Designing a minibinder against a DUF4384 protein

The target is a DUF4384 domain-containing protein from Rhodospirillales. Its site offers a strand for backbone pairing, flanked by helices bearing nonpolar and charged side chains.

Target sequence: MTLSGVVRRGDDALVRQGLAERGVPEDATRLMLTSFDGAYCPALDLLRPMLGPAGAAPSVDVVGRLPLQKGELMRLDVQMPDWPAHLYVAYFMQSGQVANLVPSALQAAGARVRLGEPQGSFTGWEVDEPFGTDLAVVIASDRPLFGTSRPVVEAQDAYVSALAAALRSARASGTRVVVRPVVVETVARR

Starting binder, 63 residues: MYLLLILEPEEDDDYLSISRGDGKKAKITRKFGDDIEDFEVDTLDEVLDAIVDFIEEYNERNR

Co-folded model of the target and the binder:
Amino acid sequence: MTLSGVVRRGDDALVRQGLAERGVPEDATRLMLTSFDGAYCPALDLLRPMLGPAGAAPSVDVVGRLPLQKGELMRLDVQMPDWPAHLYVAYFMQSGQVANLVPSALQAAGARVRLGEPQGSFTGWEVDEPFGTDLAVVIASDRPLFGTSRPVVEAQDAYVSALAAALRSARASGTRVVVRPVVVETVARR
Amino acid sequence: MYLLLILEPEEDDDYLSISRGDGKKAKITRKFGDDIEDFEVDTLDEVLDAIVDFIEEYNERNR
Repeated sequence: MTLSGVVRRGDDALVRQGLAERGVPEDATRLMLTSFDGAYCPALDLLRPMLGPAGAAPSVDVVGRLPLQKGELMRLDVQMPDWPAHLYVAYFMQSGQVANLVPSALQAAGARVRLGEPQGSFTGWEVDEPFGTDLAVVIASDRPLFGTSRPVVEAQDAYVSALAAALRSARASGTRVVVRPVVVETVARR
Repeated sequence: MYLLLILEPEEDDDYLSISRGDGKKAKITRKFGDDIEDFEVDTLDEVLDAIVDFIEEYNERNR
């Protein structure tokens, strides 16, 4: 049996302790908890219906060793679902801004993609201020989510409102949408 | 407190889901076969008790 999902930092310890106190054996129930720290609850609540099962696509790994330091590149390894999908990456920062790092990019079924690698004139996504706990939201949909391209950077409230509208439209049209939030810890250079 | 969780056995589609309810409550959805129930609880202790109750009832049904 697997208990999986997203919790606020600190609540993961409370869940683990509470289950242990109630005699739930660790070998009977696997805990796959992701913890976050920041003002991300409105975004996470919105994404809840599109969260895939634990270990399902899209799967997302941060390349390298966390925390990432100032000047390092944020890179993601993404395993796409087994259907052709539009890929989006929205990067939520402690500043209250969202960077739309990947606008709509159609990917083949089952593609494995590394994002953020320097290529041509693209120098990658460099870690910079503000530091702390960021939330990278990877979205796969079988149709485009947005009628017009999102700004490169926008206020979190603006992004969440636009995504809410897009998700209502996707539900109405039967569009498949799956999401994977990933925590990215960043620090100043040591 | 923020909990967005799903408890799943490996071999069927029964589950217990925990999400945000009204106000500070947690919403729990419990599925055993075709039986789906929703209810709200006020505390982490009640969420943990619901997890334990699901595990115990699942194991009882699948003896």

The binder's first strand pairs with the target's, while its helix lies against target Leu14, Leu19 and Arg22. Every structure here, and every gain, loss or tie, is computed rather than measured. Each round makes substitutions in the reference, the best binder so far.

1. Binder Leu4 touches target Arg48 and Leu51, binder Leu44 meets target Leu14, and binder Glu11 and Lys24 lack steady partners. What do Leu4Ile, Glu11Gly, Lys24Glu and Leu44Phe do? They are predicted to strengthen binding, and this becomes the reference. On the target, Leu44 now meets the isoleucine, Val15 meets the phenylalanine, and Arg48 forms a salt bridge with the glutamate. The charge reversal plausibly helps, though no substitution is isolated.

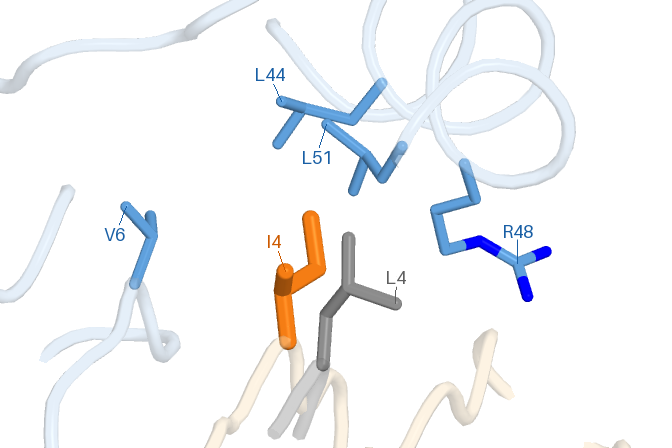
Leu4Ile, with the old side chain gray, the new one orange, and target Val6, Leu44, Arg48 and Leu51 blue. Each close-up shows one of several predicted models, with close polar atoms joined by dashes; only those that persist from model to model count as bonds in the text.

2. In the binder's helix, Leu48 rests on target Gly18, Leu19 and Arg22, and Val52 on that same arginine. What about Leu48Phe with Val52Glu? Expected affinity is about the same, so the reference stays. The ring adds target Val15, and the glutamate lies against the arginine without a salt bridge. This face seems to tolerate some variation.

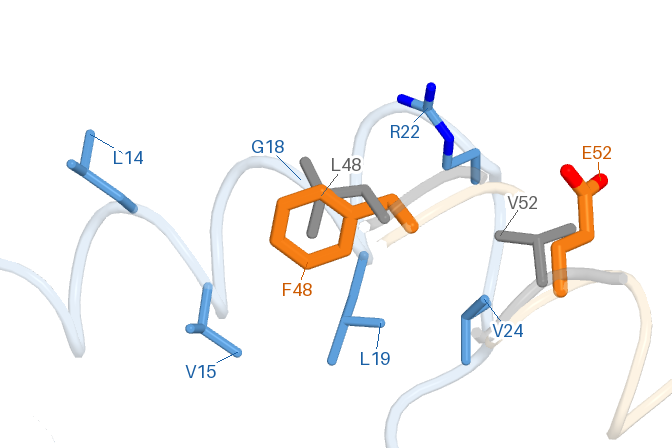
Leu48Phe and Val52Glu beside target Val15, Gly18, Leu19 and Arg22.

3. Binder Glu8 pairs its backbone with target Thr2 and touches Ala54, while binder Val52 meets target Arg22. How do Glu8Leu and Val52Thr fare? The pair is predicted to weaken binding and is dropped. Backbone pairing survives, but the leucine shifts to target Pro53, and binder Tyr2 loses target Arg48. That indirect loss may contribute.

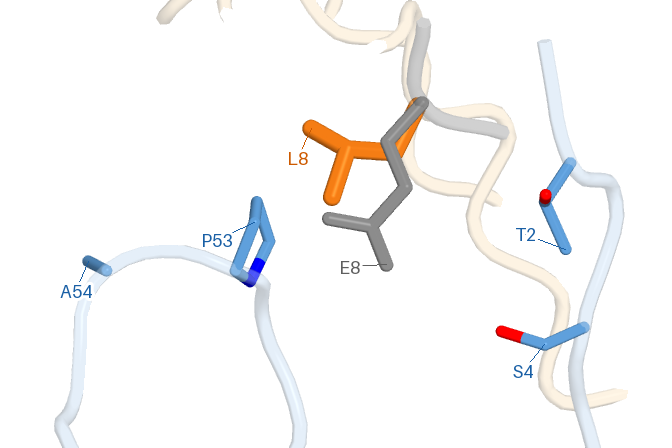
Glu8Leu near target Thr2, Ser4, Pro53 and Ala54.

4. Binder Met1 lies on target Asp11 and Leu14, and binder Arg20 grazes target Arg48. What follows from Met1Pro and Arg20Met? They are expected to enhance affinity and are carried forward. Both new residues only brush those partners, so contacts do not explain the gain. Proline might stiffen the terminus, and methionine might relieve repulsion between arginines.

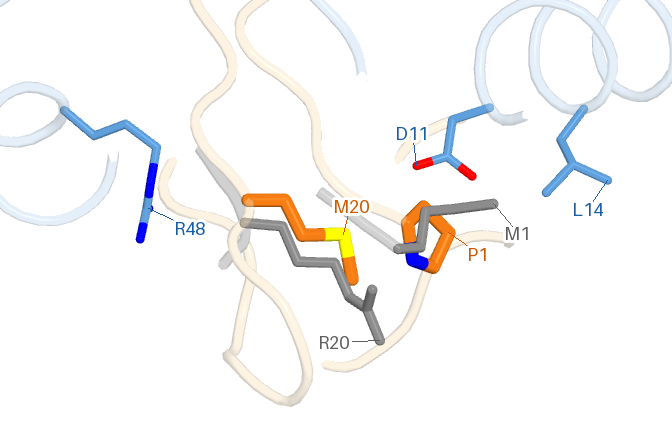
Met1Pro and Arg20Met with target Asp11, Leu14 and Arg48.

5. What happens with Ile4Ala and Tyr15Leu, where the isoleucine touches target Arg48 and Leu51 and the tyrosine touches target Pro53? Binding is predicted to weaken greatly, and the reference stands. Alanine keeps its backbone bond but loses target Leu51, and leucine finds no steady partner. Both smaller side chains probably leave nonpolar surface uncovered.

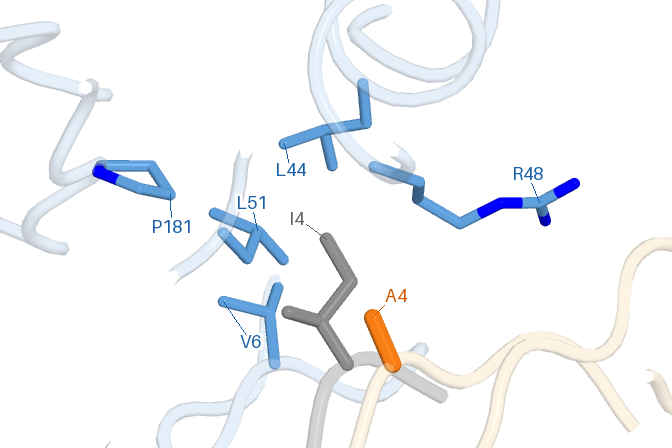
Ile4Ala among target Val6, Leu44, Arg48 and Leu51.

6. Binder Leu3 touches target Val7, binder Ile4 target Arg48 and Leu51, and binder Ile6 target Ser4 and Ala54; binder Lys31 has no lasting contact. What of Leu3Ile, Ile4Leu, Ile6Asn and Lys31Arg? Predicted binding hardly moves, and none is kept. The strand retains its pairing and most packing, suggesting that leucine and isoleucine serve similarly here and position 6 need not be nonpolar.

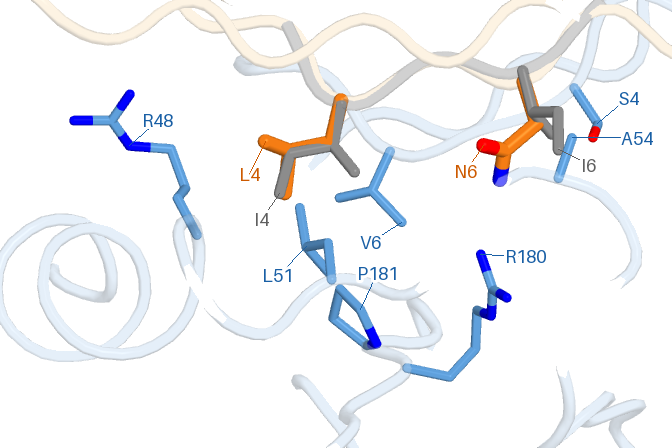
Ile4Leu and Ile6Asn with target Ser4, Val6, Arg48, Leu51 and Ala54.

7. Binder Leu3, Leu5 and Leu7 line the target's strand, Leu5 only lightly, and binder Ile55 touches target Met1 and Val24. Where do Leu3Arg, Leu5Ala, Leu7Lys and Ile55Glu lead? They are expected to reduce affinity sharply and are discarded. No reliable bound arrangement emerges. Putting charges into this nonpolar layer could disrupt the interface or the binder's own fold.

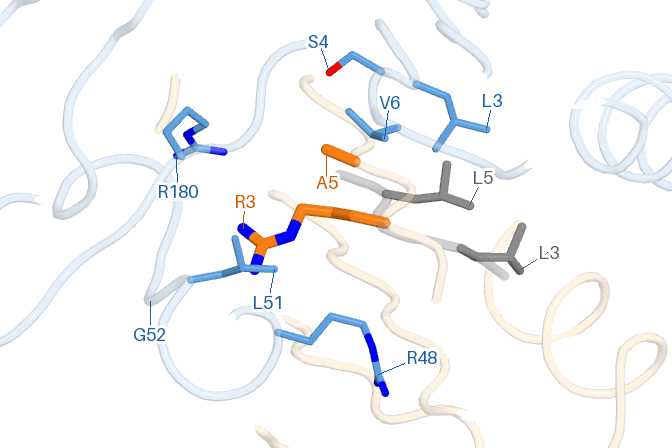
Leu3Arg and Leu5Ala, laid onto the earlier design's pose, near target Leu3, Ser4, Val6 and Arg48.

8. Binder Ile6 lies against target Ser4 and Ala54, while binder Glu10 has no steady partner. What do Ile6Asp and Glu10Asp bring? Binding is predicted to strengthen, making this the reference. Binder Asp6 forms a salt bridge with target Arg180, and binder Asp10 and Glu8 hydrogen-bond to the backbones of target Met1 and Gly55, respectively. These polar links may share the credit.

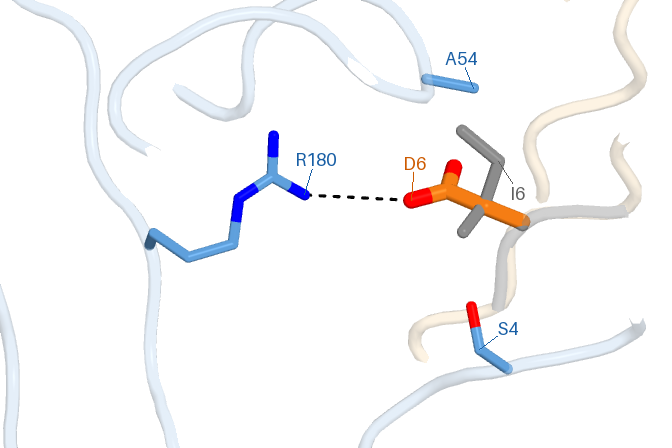
Ile6Asp beside target Ser4, Ala54 and Arg180.

9. Binder Tyr2 nestles among target Phe36, Cys41 and Leu44, hydrogen-bonding to Asp45 and Arg48 there. Binder Ile4, Leu48 and Phe54 touch target Leu51, Leu19 and Met1, respectively. How do Tyr2Gln, Ile4Met, Leu48His and Phe54Ile turn out? They are predicted to weaken binding severely, so the reference holds. The binder cannot be placed with confidence; lost aromatic and nonpolar packing is a plausible cause.

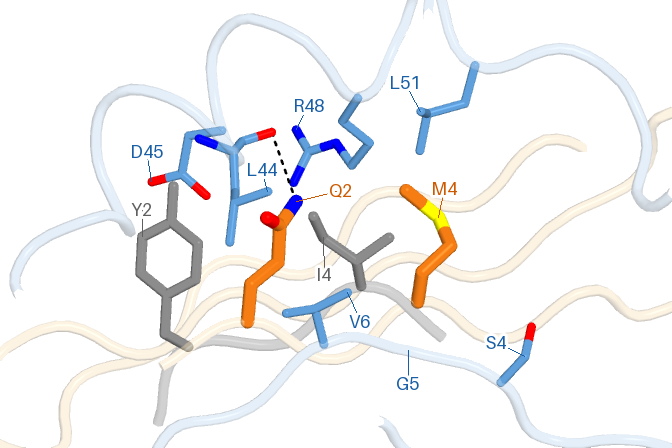
Tyr2Gln and Ile4Met with target Val6, Leu44, Asp45, Arg48 and Leu51.

10. Binder Tyr2 fills that pocket, with binder Pro1 on target Asp11, binder Leu7 on target Met1 and Leu3, and binder Glu24 paired with target Arg48. What comes of Pro1Glu, Tyr2His, Leu7Met and Glu24Lys? The set is expected to reduce affinity greatly and is rejected. Positions 1 and 7 keep their partners, but histidine no longer packs against target Asp45 and Arg48, and lysine loses the salt bridge. The smaller ring and reversed charge are likely contributors.

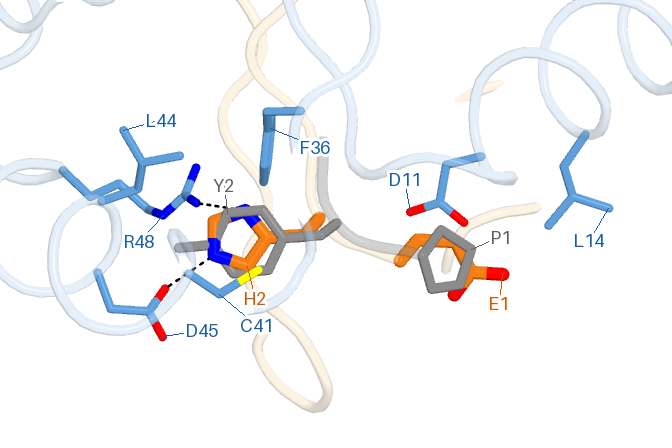
Tyr2His and Pro1Glu near target Asp11, Phe36, Cys41, Asp45 and Arg48.

11. And Tyr2Arg, Asp6Asn, Tyr15Asp and Glu24Ile, which replace the pocket tyrosine and the partners of target Arg180, Pro53 and Arg48? These are predicted to weaken binding by a wide margin, leaving the reference in place. Arginine turns from the pocket to target Asp11, asparagine loses the salt bridge, and positions 15 and 24 disengage. The losses probably add up.

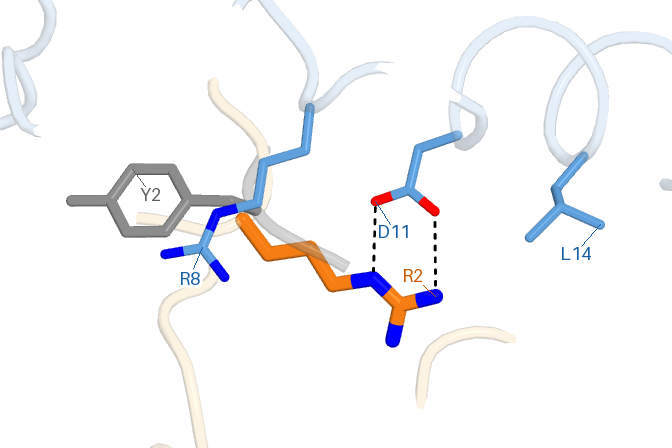
Tyr2Arg, with the old binder laid onto the new pose, near target Arg8, Asp11 and Leu14.

12. Binder Ile4 sits by target Arg48 and Leu51, and binder Asp45 forms a salt bridge with target Arg22. What do Ile4Phe and Asp45Gly change? They are expected to reduce affinity and are set aside. The ring reaches target Leu44, but binder Tyr2 loses target Arg48, and glycine cannot form the bridge. Crowding, the missing charge or a less stable helix could be responsible.

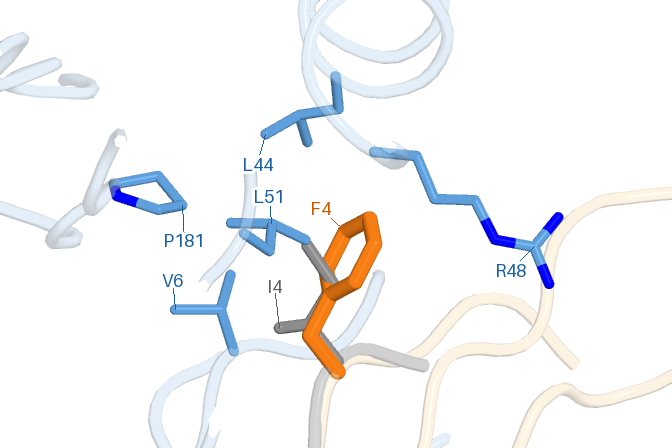
Ile4Phe among target Val6, Leu44, Arg48 and Leu51.

13. Binder Asp6 and Asp22 form salt bridges with target Arg180 and Arg8, respectively. How do Asp6Ser and Asp22Glu compare? Predicted affinity stays roughly level, and the reference is unchanged. Glutamate preserves its bridge, while serine keeps only backbone pairing. The bridge to target Arg180 therefore appears dispensable, and may not explain round 8.

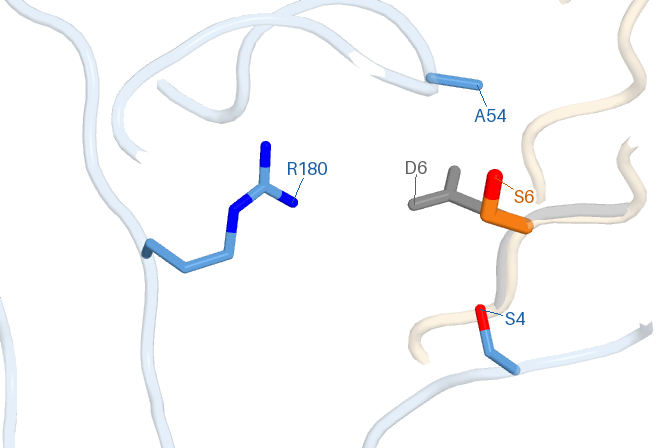
Asp6Ser beside target Ser4, Ala54 and Arg180.

14. Binder Gly21 skims target Arg48, which binder Glu24 bridges despite the like charge of target Asp45 nearby. What results from Gly21Ser and Glu24Gln? Binding is predicted to weaken, so neither is retained. Serine makes only glancing contact, and glutamine nothing steady. As in rounds 10 and 11, the negative charge seems useful, though losing glycine could also strain the loop.

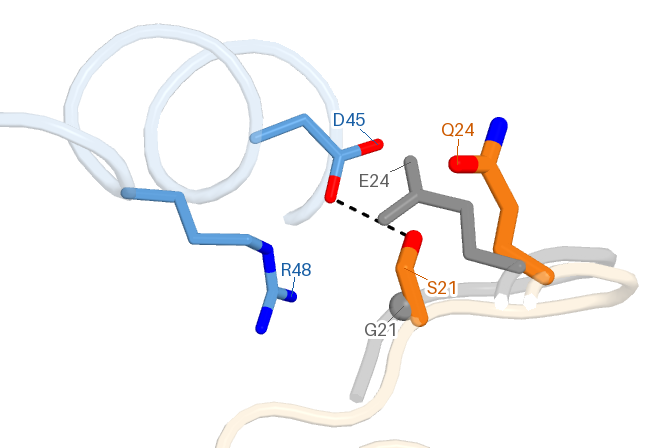
Gly21Ser and Glu24Gln near target Asp45 and Arg48.

15. Binder Glu8 contacts target Thr2, Ala54 and Gly55, and binder Tyr58 leans on target Met1. What do Glu8Ile and Tyr58Trp yield? Expected affinity is essentially unchanged, and the reference remains. Isoleucine loses the hydrogen bond to target Gly55 but keeps the other partners, and tryptophan still covers the methionine. Backbone pairing may be position 8's main job.

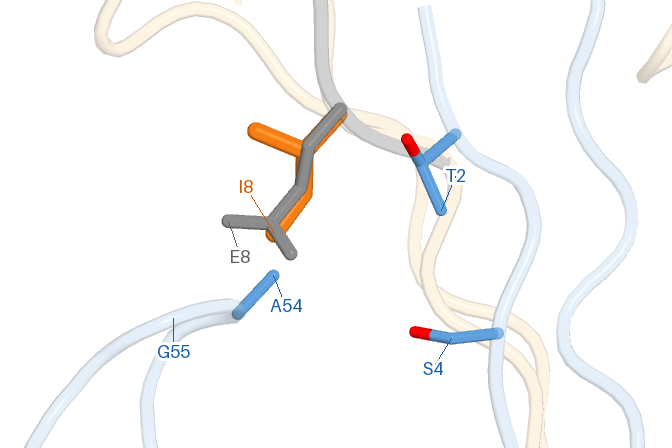
Glu8Ile with target Thr2, Ser4, Ala54 and Gly55.

The best design comes from round 8 and also carries the substitutions of rounds 1 and 4. It is predicted to bind far better than the start, through a confidently modelled interface.

Final sequence: PYLILDLEPDGDDDYLSISMGDGEKAKITRKFGDDIEDFEVDTFDEVLDAIVDFIEEYNERNR

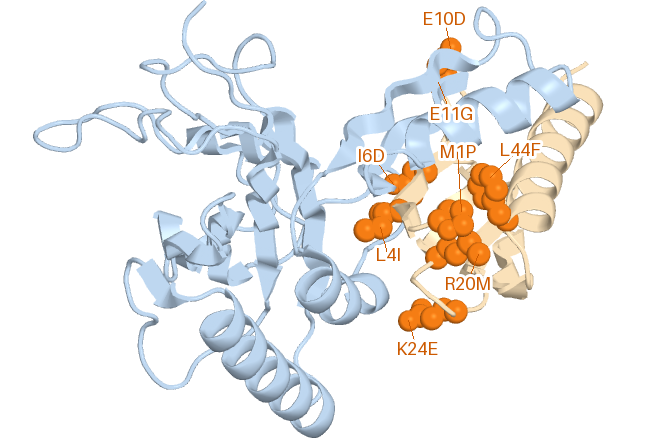
The final complex, with the target pale blue, the binder pale orange, and side chains that differ from the start as orange spheres.

What, then, does this target want? The predictions favor a binder strand paired through positions 2, 4, 6 and 8, with tyrosine in the pocket at 2 and isoleucine or leucine at 4; side chains at 6 and 8 are freer. They favor nonpolar packing from binder Leu3, Leu7, Tyr15, Phe44, Leu48 and Ile55, and acidic residues facing the target's arginines: binder position 22 toward Arg8, 24 toward Arg48, and 45 and 49 toward Arg22. Although grouped substitutions leave individual blame uncertain, the predictions argue against replacing binder Tyr2, shrinking positions 4 and 15, charging the nonpolar layer, or removing the acids at 24 and 45.